Nanobody substitutions against a Paenibacillus BC1872 family protein

Target, a BC1872 family protein from an unclassified Paenibacillus (possibly one domain of it): MTREQIIDKWETLDPRARDAWVALAVFKWRIMGDQIFPPEGEQLRSSKVQYEDGRFSIILPNYTTDIAAAWTVVDESAKWGGMQIGCYGKPDARYYEVYTYTDTHPYSYPIDITKETAPEAIGLAAIIAKLSTAK

Starting binder, a nanobody of 120 residues: DVQLVESGGGLVQPGGSLRLSCAASGDTSLIIRMGWYRQAPGKQRELVATIDIVGRIDYADSVKGRFTISRDNAKNTVYLQMNSLRPEDTAVYYCNAKDFRGGNFGVGYWGQGTLVTVSS

The predicted pose of the binder on its target:
């Protein structure tokens, strides 16, 4: 996908679909049958919830709405050069800029994403870094 | 809710080609995977091809090299290009979409199906 296609798709998605996209693109989650799963070894430590009937659910983190979850994306970005994150504007009109690089380009290709929340900016920038193609 | 509209089925000779289309409409903001399944008479519904939101594609072994799934990234539409069709490809082809609602339990949506008949 091109950067523009990723941005356009992102704008059509609800927050939970954006979270799933981050999980699939950044953390190597997989879709299996009717469910989405974390990588082997992570399923029982960070995202498991037990229902009253004894079943277990794997909880997709709120990567794009919760700053603690989004920071795990920032930590993961160290594998492709890290992220620079700026907070700007006034207390009641803040915006966030995330600067990073693609990990699939033959040379560094800068990514600069601005959103009204840090988790959104972090999530979108990370998806572009993982999935965009240079053409 | 999501509605799936399939098109492109029909009667074709062995070695022929067809292109199936599936357009998703309605509340599509949570869709994370789309694809095609098929069911021949007296058989279980089987996977043909899927494409997910990160672009991962899976094919059934029986269709690899002959069928190609593609997606319009600006739309919630997937295509199945079927080449070198064989009599054993005769089935009702169903579009499927998976969304993500609450936790890890997604909701699956199915089209009504389009018949593909490969016969001389």
């Amino acid at each position: 996908m091109t950067r523009e296609q990723i941005i356009d798709k992102w704008e059509t998605l609800d927050p939970r679909a954006r979270d799933a996209w981050v999980a699939l693109a950044v953390f190597k989650w997989r879709i299996m049958g009717d469910q989405i799963f974390p990588p082997e070894g992570e399923q029982l430590r960070s995202s498991k919830v037990q229902y009253e009937d004894g079943r277990f659910s794997i909880i997709l983190p709120n990567y794009t709405t919760d700053i603690a979850a989004a920071w795990t994306v920032v930590d993961e970005s160290a594998k492709w050069g890290g992220m620079q994150i700026g907070c700007y504007g006034k207390p009641d009109a803040r915006y966030y800029e995330v600067y990073t690089y693609t990990d699939t380009h033959p040379y560094s290709y800068p990514i600069d994403i601005t959103k009204e929340t840090a988790p959104e900016a972090i999530g979108l920038a990370a998806i572009i870094a993982k999935l965009s193609t240079a053409k | 809710d999501v509605q799936l509209v399939e098109s492109g089925g029909g009667l074709v000779q062995p070695g022929g080609s067809l292109r199936l289309s599936c357009a998703a409409s309605g509340d599509t903001s949570l869709i994370i995977r789309m694809g095609w399944y098929r069911q021949a008479p007296g058989k279980q519904r089987e996977l043909v091809a899927t494409i997910d939101i990160v672009g991962r594609i899976d094919y059934a072994d029986s269709v690899k090299g002959r069928f190609t799934i593609s997606r319009d990234n600006a739309k919630n539409t997937v295509y199945l290009q079927m080449n070198s069709l064989r009599p054993e490809d005769t089935a009702v082809y169903y579009c499927n979409a998976k969304d993500f609602r609450g936790g890890n339990f997604g909701v699956g949506y199915w089209g009504q199906g389009t018949l593909v008949t490969v016969s001389s």

The target site spans helix residues K9, T12, R16, A17, A20, W21, L24, A25 and L131, strand residues R30, I31, Q35, I36 and Y51, and loop residues M1, L13, D14, G33, D34 and L60. Numbering runs sequentially along each chain, without an antibody scheme. All structures and binding effects here are computed, not measured. Substitutions are always in the binder, and each trial is made from, and compared with, the best design so far.

1. Problem: The starting binder has no reliable pose, so its CDR3 residues F100 and G108 have no known contacts. Would the F100→Y, G108→N variant be preferred for engaging the target? Solution: Yes, it is predicted to bind better, and both substitutions carry forward. Y100 lies against target R16, I36 and L60, while N108 makes no lasting contact. Tyrosine's ring and hydroxyl plausibly suit this partly greasy, partly polar patch, though its effect is not isolated.

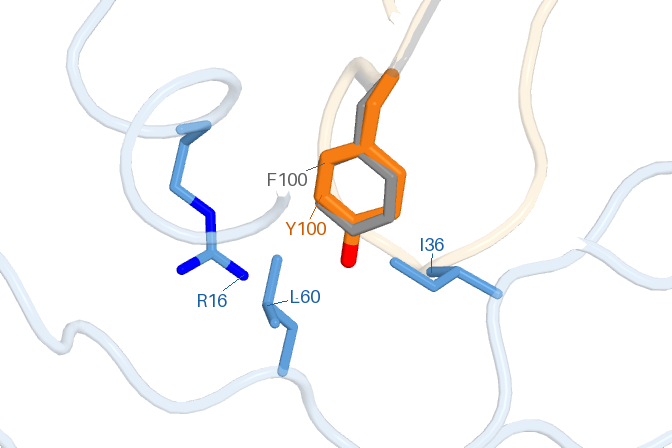
F100→Y beside target R16, I36 and L60, with the old side chain gray, the new one orange and target residues blue. Throughout, dashed lines are the polar contacts of just the one model drawn; some don't hold up in repeat predictions, and the text doesn't count them.

2. Problem: In CDR2, R56 rests against target R30 despite their like charges. In CDR3, the G103 backbone hydrogen-bonds to target Y51 and S57. Is R56→V with G103→L harmful or helpful? Solution: Harmful, apparently: predicted binding is worse, and no dependable pose emerges. Removing a charge repulsion is not enough here. Leucine may disfavor a backbone shape open to glycine, or valine may be too short to reach R30.

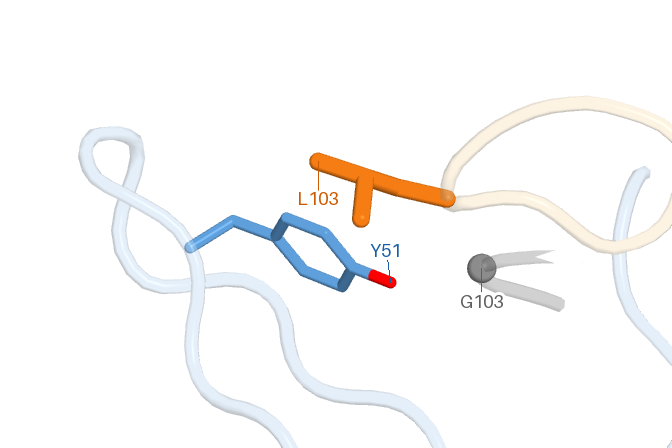
G103→L near target Y51, overlaid on the earlier pose.

3. Problem: I32 in CDR1 touches target I31. I53 in CDR2 nestles against target K9, L13 and W21, and its backbone hydrogen-bonds to W21. State whether I32→V with I53→Y is favorable or unfavorable for binding. Solution: Strongly unfavorable in the prediction, with no settled pose. Tyrosine may be too bulky for the space isoleucine fills, and valine may loosen the contact with I31.

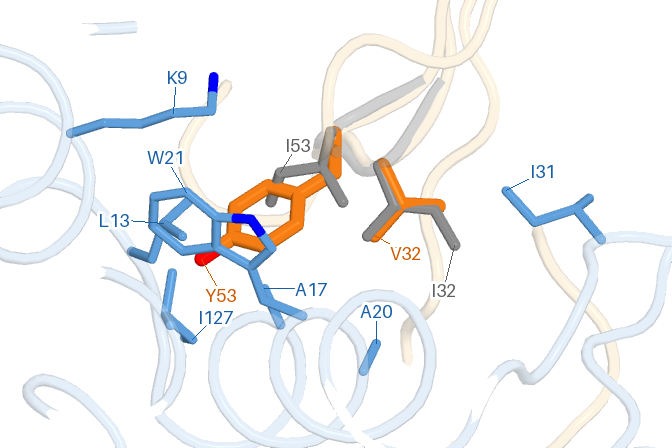
I53→Y and I32→V overlaid on the earlier pose, among target K9, L13, A20, W21 and I31.

4. Problem: I53 sits against target K9, L13 and W21, while K98 in CDR3 touches target I31 and hydrogen-bonds to the target G33 backbone. Any binding penalty from I53→A with K98→R? Solution: Yes, a large predicted penalty, and the pose becomes uncertain. Alanine probably leaves a hydrophobic gap. With both a larger and a smaller residue faring badly, position 53 may need a close fit, although R98 could contribute.

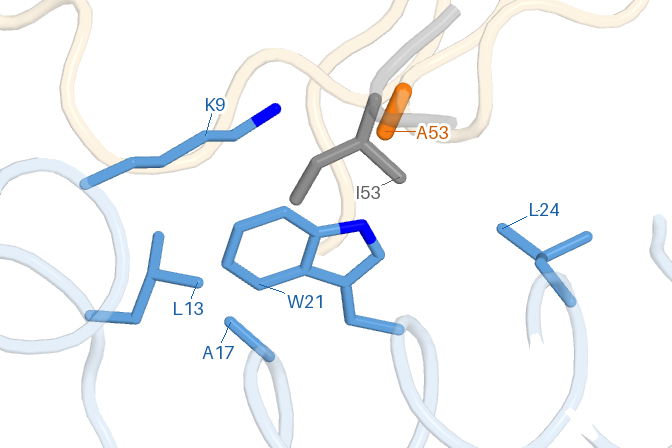
I53→A beside target K9, L13 and W21.

5. Problem: L30 in CDR1 leans on target D14, and D52 in CDR2 only grazes target I31. Does the binder bind better with L30→F and D52→T? Solution: No, it is predicted to bind far worse and cannot be placed reliably. A rigid ring may fit poorly beside D14. D52's faint contact explains little, though the residue may help shape its loop.

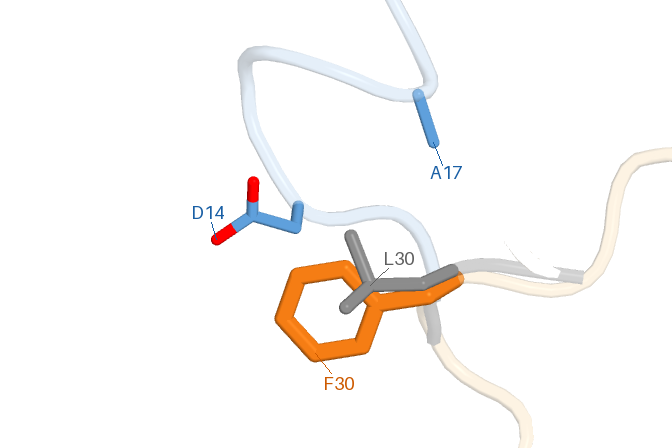
L30→F beside target D14 and A17.

6. Problem: R56 contacts target R30, and N104 in CDR3 brushes target Y51 and S57. Would dropping R56→L with N104→R from the panel mean missing a better binder? Solution: No, drop it; predicted binding declines sharply, leaving no clear pose. Again, removing the like charge brings no gain. Arginine's long chain may be useful at 56 yet hard to accommodate at 104.

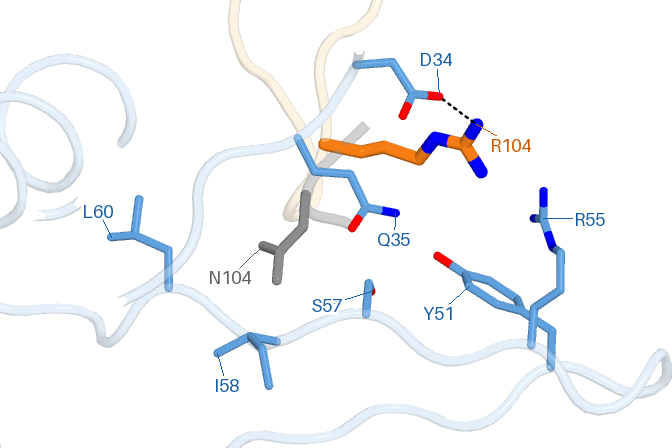
N104→R near target Q35, Y51, R55 and S57.

7. Problem: L30 rests on target D14, and D52 is just within reach of target I31. Would the L30→S, D52→E variant be preferred over the best design so far? Solution: No, the best design so far is predicted to bind far better, and the variant's placement is unresolved. Serine gives up leucine's packing surface, and glutamate pushes a charge farther out. Trial 5 changes the same positions, so neither can be singled out.

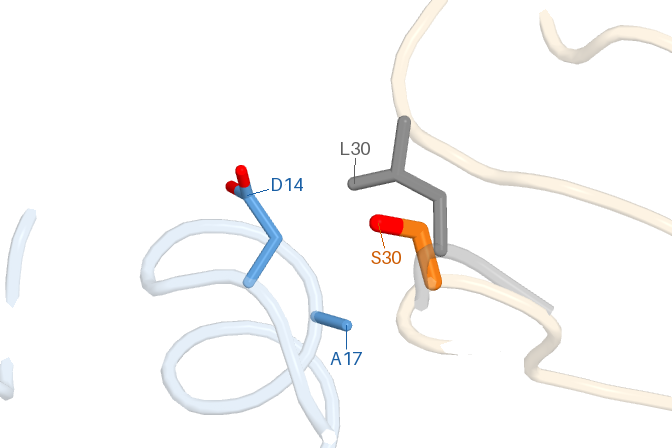
L30→S overlaid on the earlier pose, near target D14 and A17.

8. Problem: S29 in CDR1 tucks against target L13 and D14, sharing a backbone-to-backbone hydrogen bond with D14. Y100 contacts target R16, I36 and L60. Is S29→Y with Y100→M harmful or helpful? Solution: Harmful, it seems: modelled binding is worse, without a trustworthy pose. A large ring at 29 may hold the backbones apart, while methionine lacks tyrosine's flat face and hydroxyl.

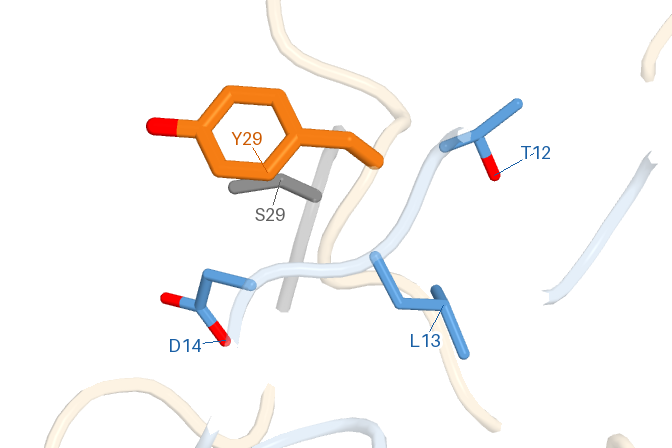
S29→Y beside target T12, L13 and D14.

9. Problem: S29 sits against target L13 and D14, and N104 lightly touches target Y51 and S57. State whether S29→F with N104→W is favorable or unfavorable. Solution: Very unfavorable for predicted binding, and no firm pose is found. Both substitutions replace small polar residues with large aromatics, so crowding at either position is plausible.

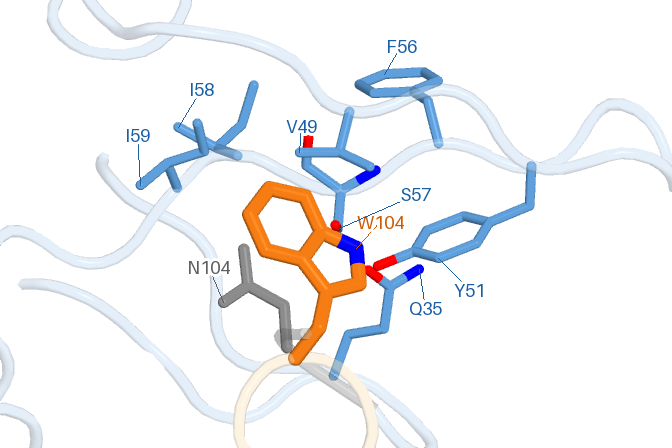
N104→W overlaid on the earlier pose, near target Q35, Y51, S57 and I58.

10. Problem: I53 contacts target K9, L13 and W21, while G102 in CDR3 skims target R16. Any binding penalty from I53→T with G102→P? Solution: Yes, a heavy computed penalty, with the pose left in doubt. Threonine is branched like isoleucine but smaller and polar, so it likely suits this greasy spot less well. Proline may also restrict the bend of CDR3.

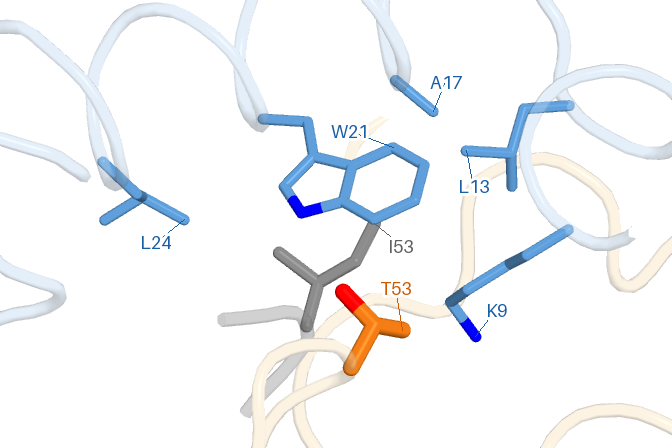
I53→T overlaid on the earlier pose, beside target K9, L13 and W21.

11. Problem: R56 lies against target R30, and F105 in CDR3 spreads across target D34, Q35, Y51 and R55. Does the binder bind better with R56→N and F105→T? Solution: No, far worse in the prediction, with no convincing pose. Threonine may offer too little nonpolar surface at 105. Valine, leucine and asparagine at 56 have all accompanied losses, but always alongside another substitution.

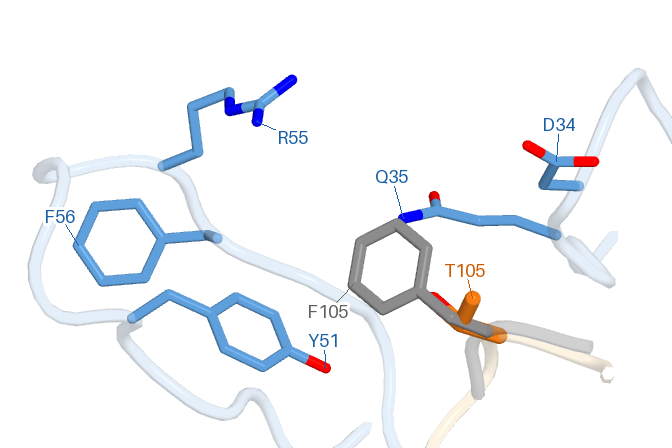
F105→T near target D34, Q35, Y51 and R55.

12. Problem: R33 in CDR1 contacts target I31, and V54 in CDR2 meets target L24, A25 and L131. Would dropping R33→L with V54→A mean missing a better binder? Solution: Yes, keep it; it is predicted to bind far better and becomes the best design so far. L33 still contacts I31, and A54 keeps L24 and A25 but leaves L131. Binder I32 gains target A20, while K98 loses its bond to target G33 and F105 leaves target Y51. Leucine probably suits nonpolar I31 better than a charged residue does, and alanine may allow closer seating on the helix. Their shares cannot be separated.

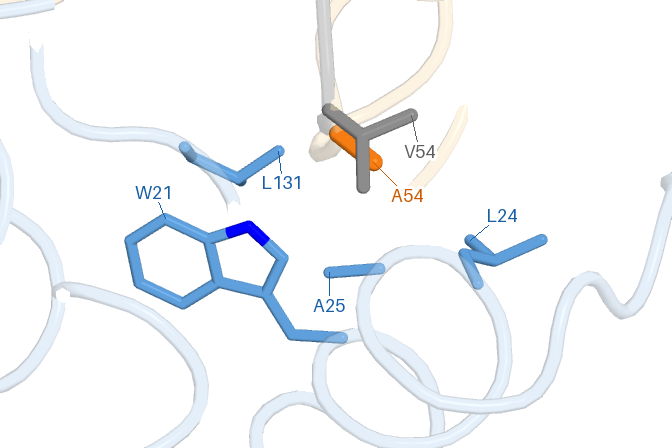
V54→A beside target W21, L24, A25 and L131.

13. Problem: S29 keeps its place at target L13 and D14, backbone bond included, and D52 now rests on target L24. Would the S29→T, D52→Y variant be preferred for engaging the target? Solution: No, the best design so far is expected to bind far better, and the variant lacks a reliable pose. Even an added methyl group may crowd position 29, consistent with the aromatics tried there, or tyrosine may not fit at 52.

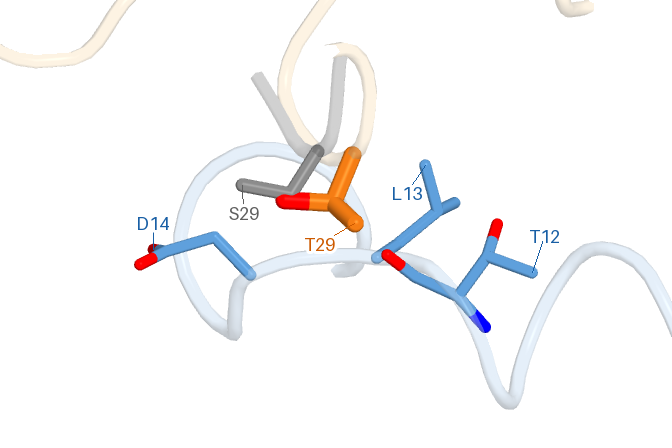
S29→T overlaid on the earlier pose, beside target T12, L13 and D14.

14. Problem: In the best design so far, N104 touches target I58 and F105 touches target Q35. Is N104→D with F105→Y harmful or helpful? Solution: Neither, apparently; predicted binding is about the same, and neither substitution is kept. D104 stays on I58, hydrogen-bonds to its backbone and forms a backbone-to-backbone bond with target I36. Y105 stays on Q35. The added bonds bring no net gain, perhaps because they replace bonds to water.

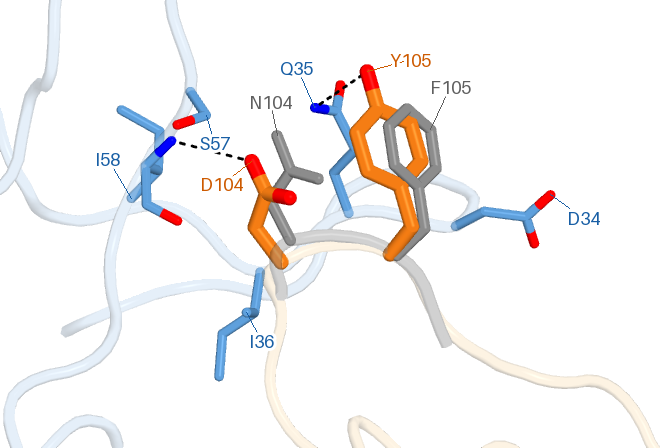
N104→D and F105→Y near target Q35, I36 and I58.

15. Problem: K98 now lies against target D34 and forms a salt bridge with it, while N104 contacts target I58. State whether K98→I with N104→G is favorable or unfavorable. Solution: Neither; it looks neutral in the prediction and is not carried forward. I98 only grazes target I31 and G33, and G104 brushes target Q35, Y51 and S57. Binder F105 picks up target Y51 and R55. The salt bridge seems dispensable, or that new packing offsets its loss.

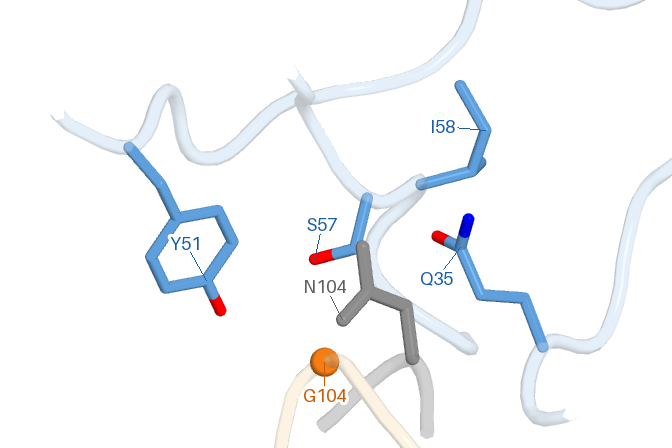
N104→G near target Q35, Y51, S57 and I58.

16. Problem: F105 rests on target Q35, and its CDR3 neighbor G106 shares a backbone-to-backbone hydrogen bond with target D34. Any binding penalty from F105→L with G106→S? Solution: None; the prediction is a bonus, and both substitutions carry forward. L105 settles against target I31 and D34 and takes over the backbone bond, leaving S106 in faint contact with D34. Binder Y100 regains target R16. The loop seems to shift, giving leucine a nonpolar partner in I31, though either substitution could drive this.

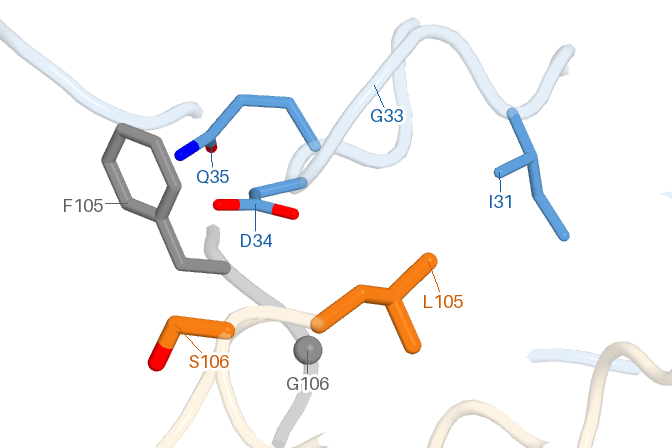
F105→L and G106→S beside target I31, G33, D34 and Q35.

17. Problem: Y100 contacts target R16, I36 and L60, and S106 just reaches target D34. Does the binder bind better with Y100→W and S106→V? Solution: No, it is predicted to bind far worse. W100 keeps I36 and L60 but loses R16. V106 presses against D34 and takes the backbone bond, and binder N108 also hydrogen-bonds to D34, but L105 loses its hold on I31 and D34. The new contacts apparently cannot replace those lost at 100 and 105.

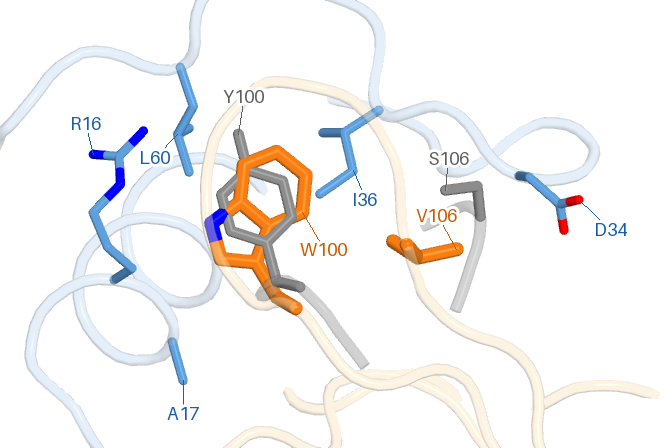
Y100→W and S106→V near target R16, D34, I36 and L60.

18. Problem: Y100 lies against target R16, I36 and L60, while L105 contacts target I31 and D34 and bonds to the D34 backbone. Would dropping Y100→R with L105→F mean missing a better binder? Solution: No, drop it; predicted binding falls steeply, and no dependable pose remains. Arginine would bring a like charge toward R16 and remove the ring from I36 and L60. Phenylalanine at 105 is compatible with a pose in earlier designs, so R100 is the likelier cause, though unproven.

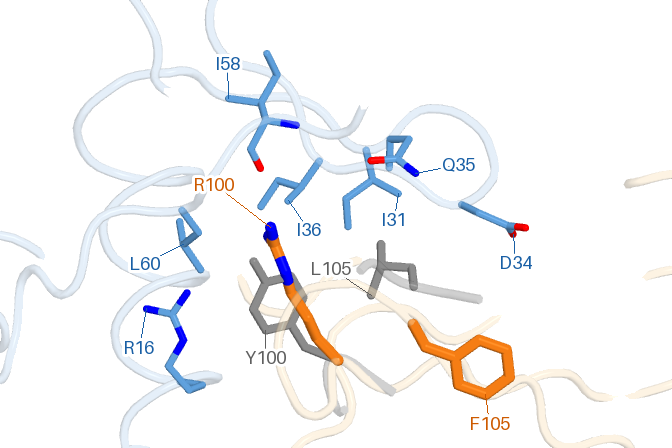
L105→F and Y100→R overlaid on the earlier pose, near target R16, I31, D34, I36 and L60.

The best design overall comes from trial 16 and carries R33→L, V54→A, F100→Y, F105→L, G106→S and G108→N. It is predicted to bind far better than the start, with a confidently modelled interface.

Final binder: DVQLVESGGGLVQPGGSLRLSCAASGDTSLIILMGWYRQAPGKQRELVATIDIAGRIDYADSVKGRFTISRDNAKNTVYLQMNSLRPEDTAVYYCNAKDYRGGNLSVNYWGQGTLVTVSS

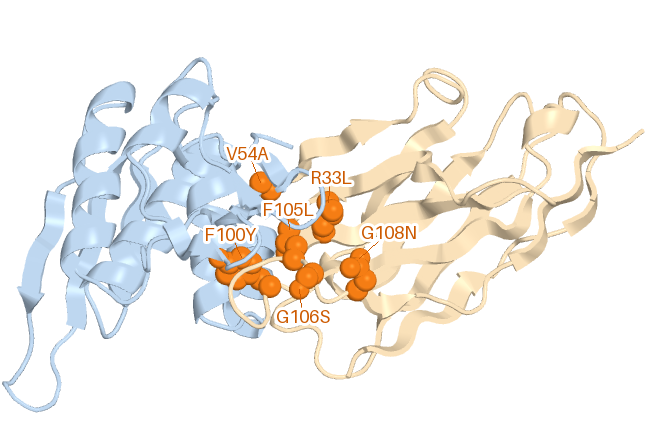
The whole final complex, with the target pale blue, the binder pale orange and side chains that differ from the start as orange spheres.

What does this target want from a binder? The predictions favor closely fitted nonpolar side chains: binder I32, L33 and L105 around target I31, I53 against target K9, L13 and W21, and a small A54 against target L24 and A25. They favor tyrosine at 100, spanning target R16, I36 and L60, and backbone bonds from binder S29 to target D14 and from L105 to target D34. Binder L30 and R56 add packing on target D14 and R30. In the framework, N73 touches target M1 and N76 hydrogen-bonds to target K9, though neither is tested.

The predictions disfavor enlarging S29, placing arginine or tryptophan at 104, and the replacements tried for L30, D52, I53, R56, Y100 and the glycines at 102 and 103. Aspartate or glycine at 104 and loss of the K98 salt bridge appear tolerable. Because every trial pairs two substitutions, each single-position preference is an inference, but overall the predictions favor fit over added bulk or extra hydrogen bonds.